Target, a DUF1893 domain-containing protein from Bacillota (possibly just one domain of it): MNQAMKKAKETFAQGNYTCVWCRDDELLTSKEAGLRPLLTRIREGKDLSGFYAADKIVGRAAAFLYVKLGAAGVYAPVMSRGAKELLAEYNIPAEADELTENIRNRQNTGLCPMECAVSSCGSPEAAYAAILEAIRKMQQK

Starting design, an 87-residue minibinder: QPSRRLREFFREFYRFIEDFANGKIKSRQEVFMRSDGLFDQLERLEDEGAFKDPRERRYARARLEAISRYAIRGDVAEAARDFRRAQ

Here is the predicted structure of the unmutated complex.
Amino acid sequence: MNQAMKKAKETFAQGNYTCVWCRDDELLTSKEAGLRPLLTRIREGKDLSGFYAADKIVGRAAAFLYVKLGAAGVYAPVMSRGAKELLAEYNIPAEADELTENIRNRQNTGLCPMECAVSSCGSPEAAYAAILEAIRKMQQK
Amino acid sequence: QPSRRLREFFREFYRFIEDFANGKIKSRQEVFMRSDGLFDQLERLEDEGAFKDPRERRYARARLEAISRYAIRGDVAEAARDFRRAQ
């Protein structure tokens, strides 16, 4: 196991973080839910190439954003099969404790809105645009 | 109406706690998604100044953090047992 991946997983397991990212000795953490930590890094223009991530839940939406950010590997306690397949298509190693068919919304009544937003996307760029549009629509309600 | 949203928050919050402690939640995904939803509601209520007693806010946050932490470290059944022992 890569040492950065090991450190990310250990930090993640010991804290109350939604995600932990590690590259060499650089450690980034977040407690924000959903895609917000990833969207913030993209908006800031950060080059995260080579970071290993431990993330609480990874669906296709998060997977596309990790591809866009240049992640070197992703671990999640819960990952959708579609997300694992997507990361593999982009040669990003993916590890999960549990693979699930899909990521559900918070009411457990259907798919997560972000998963719906990226369901027909074929690229990280299309997915990023779709995610931003979905967020914009939800904020208008 | 902040008071209505606060009341709805605590109704969902206590239902989540009860479901988790009683083993009614079968997957880590459900634990994470319900707790994340409650964290988002908590943040909005905090931003609105809806908590008249800051101890209620801190209590709710501490409970959600504890459940999330247990579920990150183990399976749901183990997490629920650990949570009940800490009560």
């Amino acid at each position: 196991m890569n040492q950065a991946m090991k450190k990310a997983k250990e930090t993640f397991a010991q804290g109350n973080y939604t995600c932990v990212w590690c590259r060499d000795d650089e450690l980034l953490t977040s407690k924000e839910a959903g895609l917000r930590p990833l969207l913030t890094r993209i908006r800031e223009g950060k080059d995260l190439s080579g970071f290993y991530a431990a993330d609480k839940i990874v669906g296709r939406a998060a997977a596309f954003l990790y591809v866009k950010l240049g992640a070197a590997g992703v671990y999640a306690p819960v990952m959708s099969r579609g997300a694992k397949e997507l990361l593999a298509e982009y040669n990003i190693p993916a590890e999960a404790d549990e693979l699930t068919e899909n990521i559900r919304n918070r009411q457990n009544t259907g798919l997560c809105p972000m998963e719906c937003a990226v369901s027909s996307c074929g690229s990280p760029e299309a997915a990023y645009a779709a995610i931003l549009e979905a967020i914009r629509k939800m904020q208008q309600k | 109406q902040p008071s209505r949203r606060l009341r709805e928050f605590f109704r969902e919050f206590y239902r989540f706690i009860e479901d988790f402690a009683n083993g009614k939640i079968k997957s880590r995904q459900e634990v994470f998604m319900r707790s994340d939803g409650l964290f988002d509601q908590l943040e909005r209520l905090e931003d609105e100044g809806a908590f008249k007693d800051p101890r209620e806010r801190r209590y709710a946050r501490a409970r959600l953090e504890a459940i999330s932490r247990y579920a990150i470290r183990g399976d749901v059944a183990e997490a629920a047992r650990d949570f009940r022992r800490a009560q």

The site combines nonpolar target side chains (F12, I57, P77, V78, I103), charged ones (K56, D97, R106) and exposed backbone in the loop around R104. The starting binder meets it with its second and third helices. All structures and binding effects here are predictions, and no binder has been made or tested. Each trial makes one or more replacements in the incumbent, the best design so far.

## Trial 1

Q: Binder M33 rests against target I57 and R106, and binder E65 against target N16. What does M33Y/E65V do?

A: The variant is a far poorer predicted binder, with no reliable placement on the target. A rigid tyrosine may not fit where flexible methionine does, but the loss of the glutamate could also be responsible.

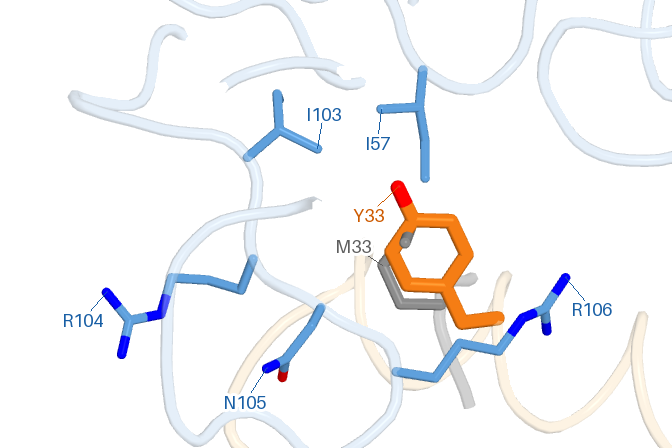
M33Y near target I57 and I103 through R106, with the old side chain gray, the new one orange and target residues blue. Throughout, dashed lines are the polar contacts of just the one model drawn; some don't hold up in repeat predictions, and the text doesn't count them.

## Trial 2

Q: Binder Q29 lies against target V78, I103 and R104, and hydrogen-bonds to T100 and the backbone of N102 and R104. Binder R69 hydrogen-bonds to target N16. How does Q29W/R69E fare?

A: The modelled interaction gets much weaker, and the binder's position becomes uncertain. Bulky tryptophan probably cannot reproduce the glutamine's hydrogen bonds, though the charge reversal at 69 may contribute.

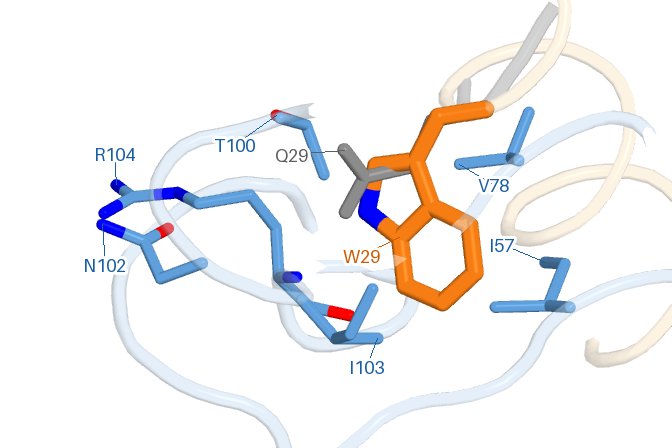
Q29W laid onto the incumbent's pose, with target V78, T100 and N102 through R104.

## Trial 3

Q: Binder F32 sits against target K56, I57, P77 and V78, beside binder M33 on target I57 and R106. What follows from F32W/M33E?

A: The pair is predicted to impair binding severely, leaving no dependable pose. A larger ring may crowd this patch, and a charge may be costly beside target I57. The effects cannot be separated.

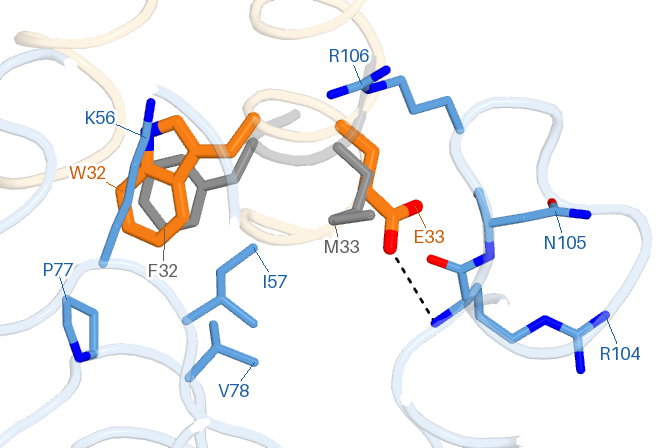
F32W/M33E with target K56, I57, P77, V78 and R106.

## Trial 4

Q: Binder R28 touches target P77 and forms a salt bridge with D97. What is the effect of R28Y?

A: This replacement alone is predicted to be very harmful, and the complex has no convincing arrangement. Target D97 and E98 make this edge acidic, so it likely suits a flexible, positive side chain better than a neutral ring.

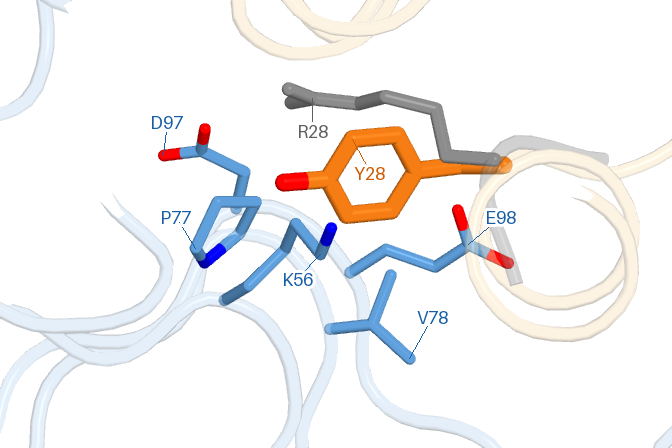
R28Y laid onto the incumbent's pose, with target P77, D97 and E98.

## Trial 5

Q: What happens when Q29P replaces the binder glutamine that hydrogen-bonds to target T100, N102 and R104?

A: The result is a much poorer predicted binder, again without a trustworthy pose. Proline has no side-chain amide to make those bonds, and it may also distort the helix.

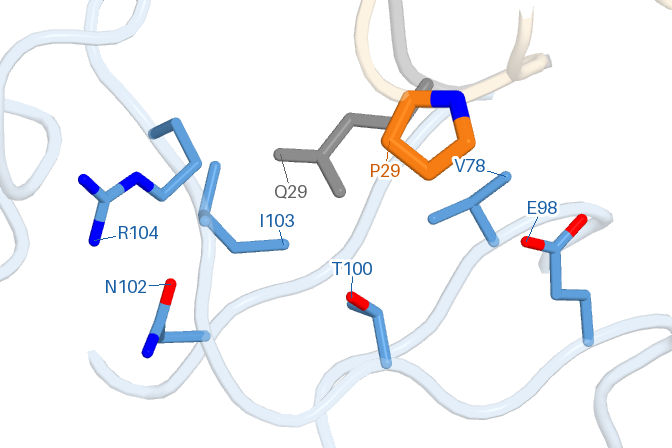
Q29P with target V78, T100 and N102 through R104.

## Trial 6

Q: Binder E30 makes no lasting contact with the target. What does E30Q do?

A: It is predicted to improve binding, and the variant becomes the incumbent. Q30 hydrogen-bonds to the backbone of target N105 and rests against N108. An amide can donate a hydrogen bond where a carboxylate cannot, which plausibly explains the gain. Elsewhere, binder D40 gains a salt bridge with target R36, and binder R69 settles against target N16.

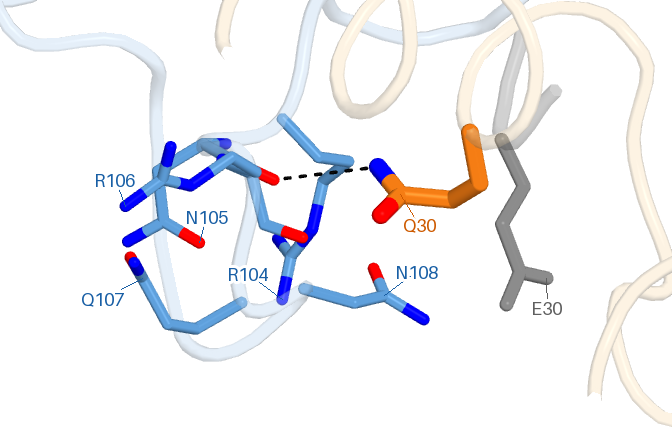
E30Q beside the target loop from R104 to N108.

## Trial 7

Q: Binder I72 leans on target F12. How does I72V compare?

A: The replacement is predicted to be harmless but no advance, so the incumbent stays. Valine still reaches target F12, suggesting that a slightly smaller nonpolar side chain is enough.

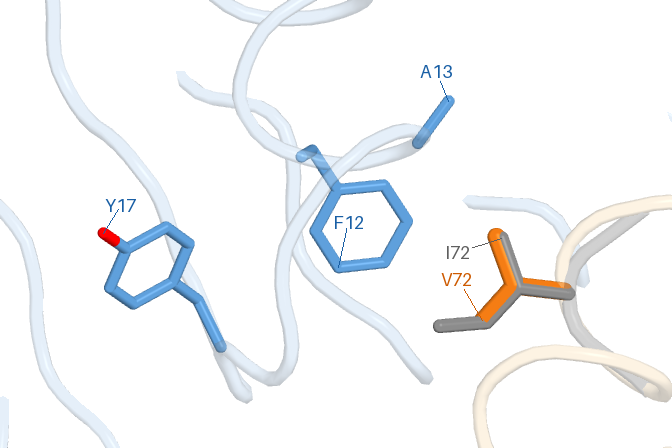
I72V with target F12, A13 and Y17.

## Trial 8

Q: In the incumbent, binder F32 contacts target K56, P77 and V78. What comes of F32Y?

A: The modelled interaction gets weaker. Tyrosine touches the same residues, so the contacts do not explain the loss. Its hydroxyl may be unwelcome on a largely nonpolar patch.

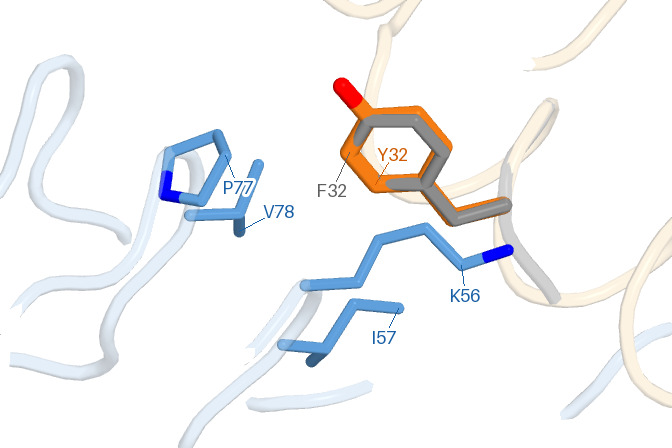
F32Y with target K56, I57, P77 and V78.

## Trial 9

Q: Binder Q30 engages the backbone of target N105 and touches N108. What does Q30S change?

A: The serine variant is a poorer predicted binder. S30 keeps no stable hold on the target, probably because it is too short to reach the loop. Together with trial 6, this suggests that both length and the amide matter.

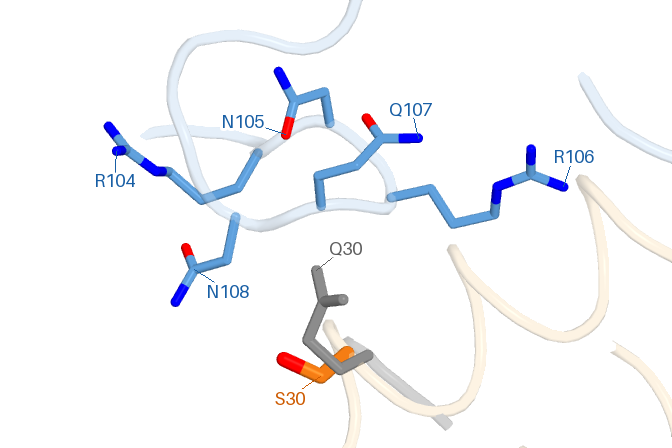
Q30S beside target R104 through N108.

## Trial 10

Q: What does F32L do at the binder position that touches target K56, P77 and V78?

A: Predicted binding is about the same, and the incumbent keeps F32. Of those partners, leucine retains only K56. Binder I72 now meets target P77 and binder D36 hydrogen-bonds to the backbone of target G34, while binder R69 no longer lies against target N16. These shifts may offset the smaller side chain, so an aromatic ring seems dispensable.

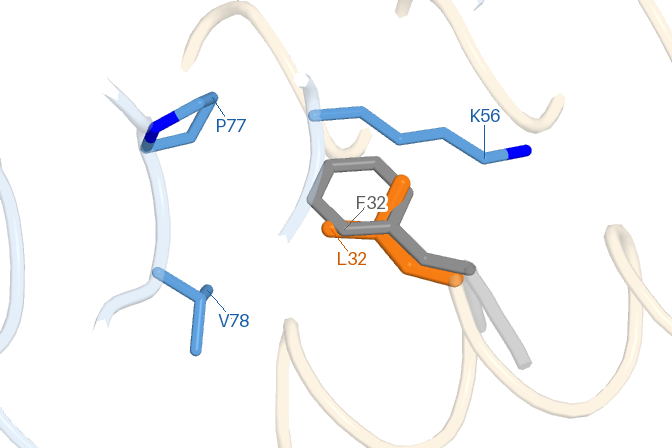
F32L with target K56, P77 and V78.

## Trial 11

Q: Binder R28 contacts target P77 and pairs with D97, while binder I72 touches target F12. How does R28V/I72T fare?

A: Together they are predicted to be very harmful, and no clear pose emerges. Trial 4 makes the loss of arginine a likely cause, although a polar threonine beside target F12 could add to it.

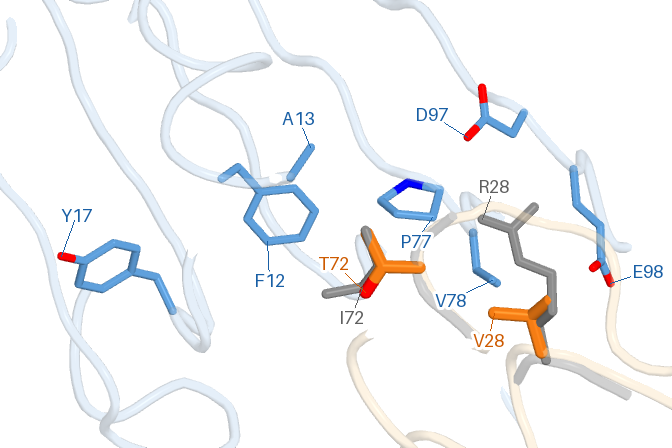
R28V/I72T with target F12, P77, D97 and E98.

## Trial 12

Q: Binder S35 only grazes target K56, and binder R69 touches and hydrogen-bonds to target N16. What follows from S35F/R69L?

A: The modelled interaction gets far weaker. F35 merely brushes target N16 and K56, L69 rests on target G15 without the hydrogen bond, and binder F32 loses target P77. The new ring may disturb neighbouring packing, or leucine may suit the polar loop poorly.

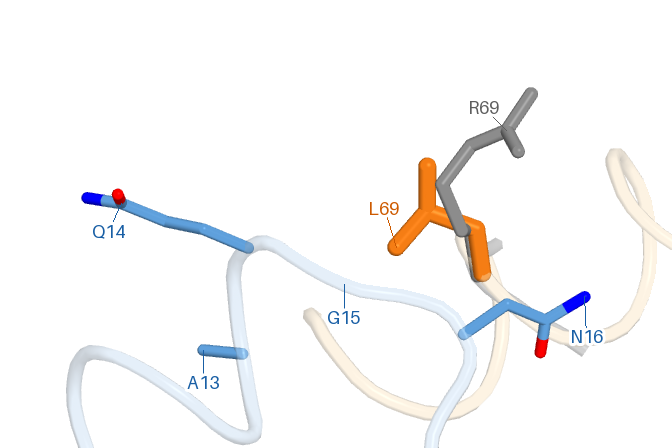
R69L beside target A13, Q14, G15 and N16.

## Trial 13

Q: Binder F39 has no persistent target contact, and binder D40 forms a salt bridge with target R36. What does F39L/D40L do?

A: This variant is a better predicted binder and takes over as the incumbent. Both leucines meet target A33, and L40 also lies against target R36. Binder M33 gains target I103 and C112, while binder R69 loses its packing against target N16. Broader nonpolar contact seems to outweigh the lost salt bridge, though neither leucine can be credited alone.

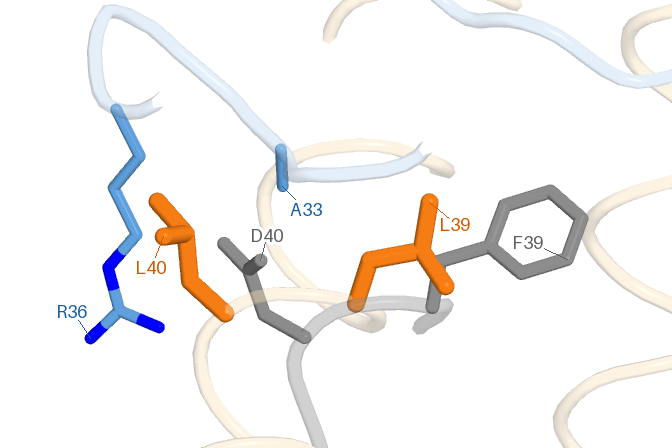
F39L/D40L with target A33 and R36.

## Trial 14

Q: Binder E12 forms a salt bridge with target R106, and binder F32 touches target K56, P77 and V78. What is the effect of E12Q/F32Q?

A: The pair is predicted to impair binding greatly, leaving the binder's placement in doubt. A polar amide at 32 probably suits the patch badly, consistent with tyrosine faring worse than leucine. Removing the charge that pairs with target R106 may matter too.

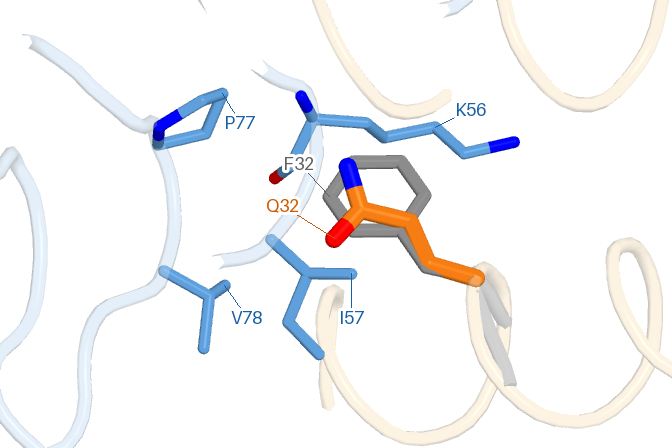
F32Q laid onto the incumbent's pose, with target K56, I57, P77 and V78.

## Trial 15

Q: Target K56 forms a salt bridge with binder D36 and a hydrogen bond with binder S68. What comes of D36N/S68D?

A: The modelled interaction gets stronger, and both replacements enter the incumbent. D68 now lies against target K56 and supplies the salt bridge, while N36 hydrogen-bonds to it. Binder S35 also gains a hydrogen bond to that lysine, and binder R69 again rests on target N16. Moving the negative charge may surround the lysine more effectively, but each replacement's share is unknown.

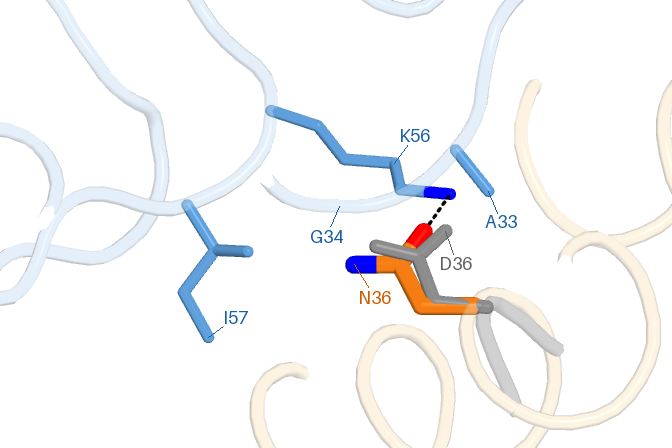
D36N with target A33, G34, K56 and I57.

## Trial 16

Q: Binder R28 now forms salt bridges with target D97 and E98, and binder R73 hydrogen-bonds to the backbone of target A13. How does R28K/R73N compare?

A: The pair is predicted to be harmless, with no real gain, so the incumbent stands. K28 touches target E98 without the salt bridges, and N73 keeps the backbone hydrogen bond. Since tyrosine and valine at 28 appear in much poorer predicted binders, a positive charge near the acidic edge may matter more than exact pairing.

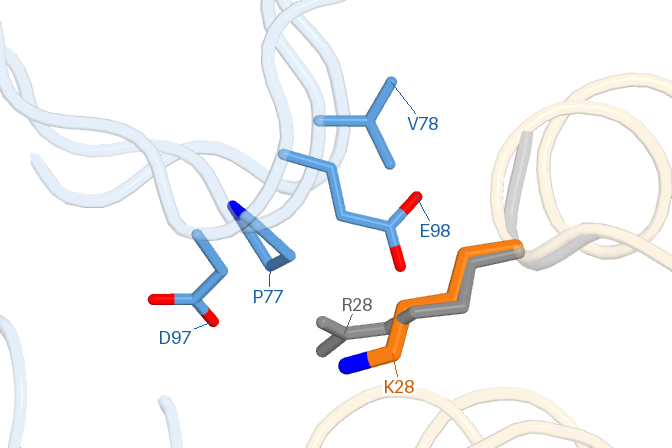
R28K with target P77, V78, D97 and E98.

## The final design

The best design carries E30Q/D36N/F39L/D40L/S68D, from trials 6, 13 and 15. It is a far better predicted binder than the start, with a confidently modelled interface.

Final sequence: QPSRRLREFFREFYRFIEDFANGKIKSRQQVFMRSNGLLLQLERLEDEGAFKDPRERRYARARLEAIDRYAIRGDVAEAARDFRRAQ

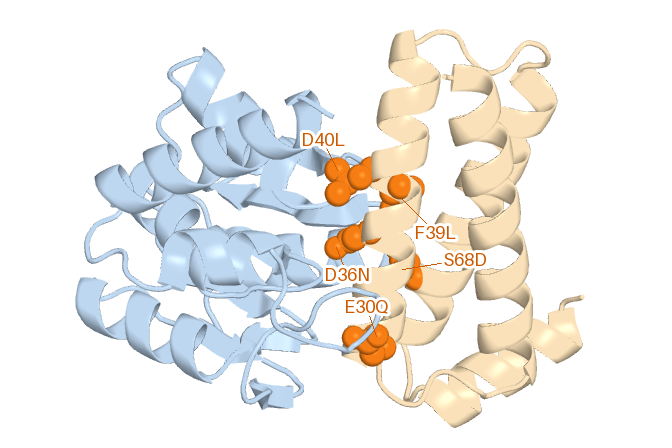
The whole final complex, with the target pale blue, the binder pale orange and side chains that differ from the start as orange spheres.

Q: What does this target want from a binder?

A: The predictions favor an interface carried mainly by the binder's second helix. Position 28 needs a long, positive side chain near target D97 and E98. Glutamines suit 29 and 30, where they hydrogen-bond to the backbone of the target loop from N102 to N105. Position 32 takes phenylalanine or leucine, and methionine at 33 fits against target I57, I103 and C112. Leucines at 39 and 40 are favored as a pair over target A33.

Around target K56, the predictions favor binder D68 together with neutral hydrogen-bonding partners at 35 and 36. At the margins, isoleucine or valine at 72 covers target F12, and binder E12, E43 and E65 pair with target R106, R36 and K31 respectively, though their individual worth is untested.

The clearest replacements to avoid are tyrosine at 28 or 32, proline at 29, and serine or glutamate at 30. Bulky rings at 29, 33 or 35, tryptophan or glutamine at 32, glutamate at 33 and the loss of R69 also look unfavorable, but that evidence comes only from paired replacements.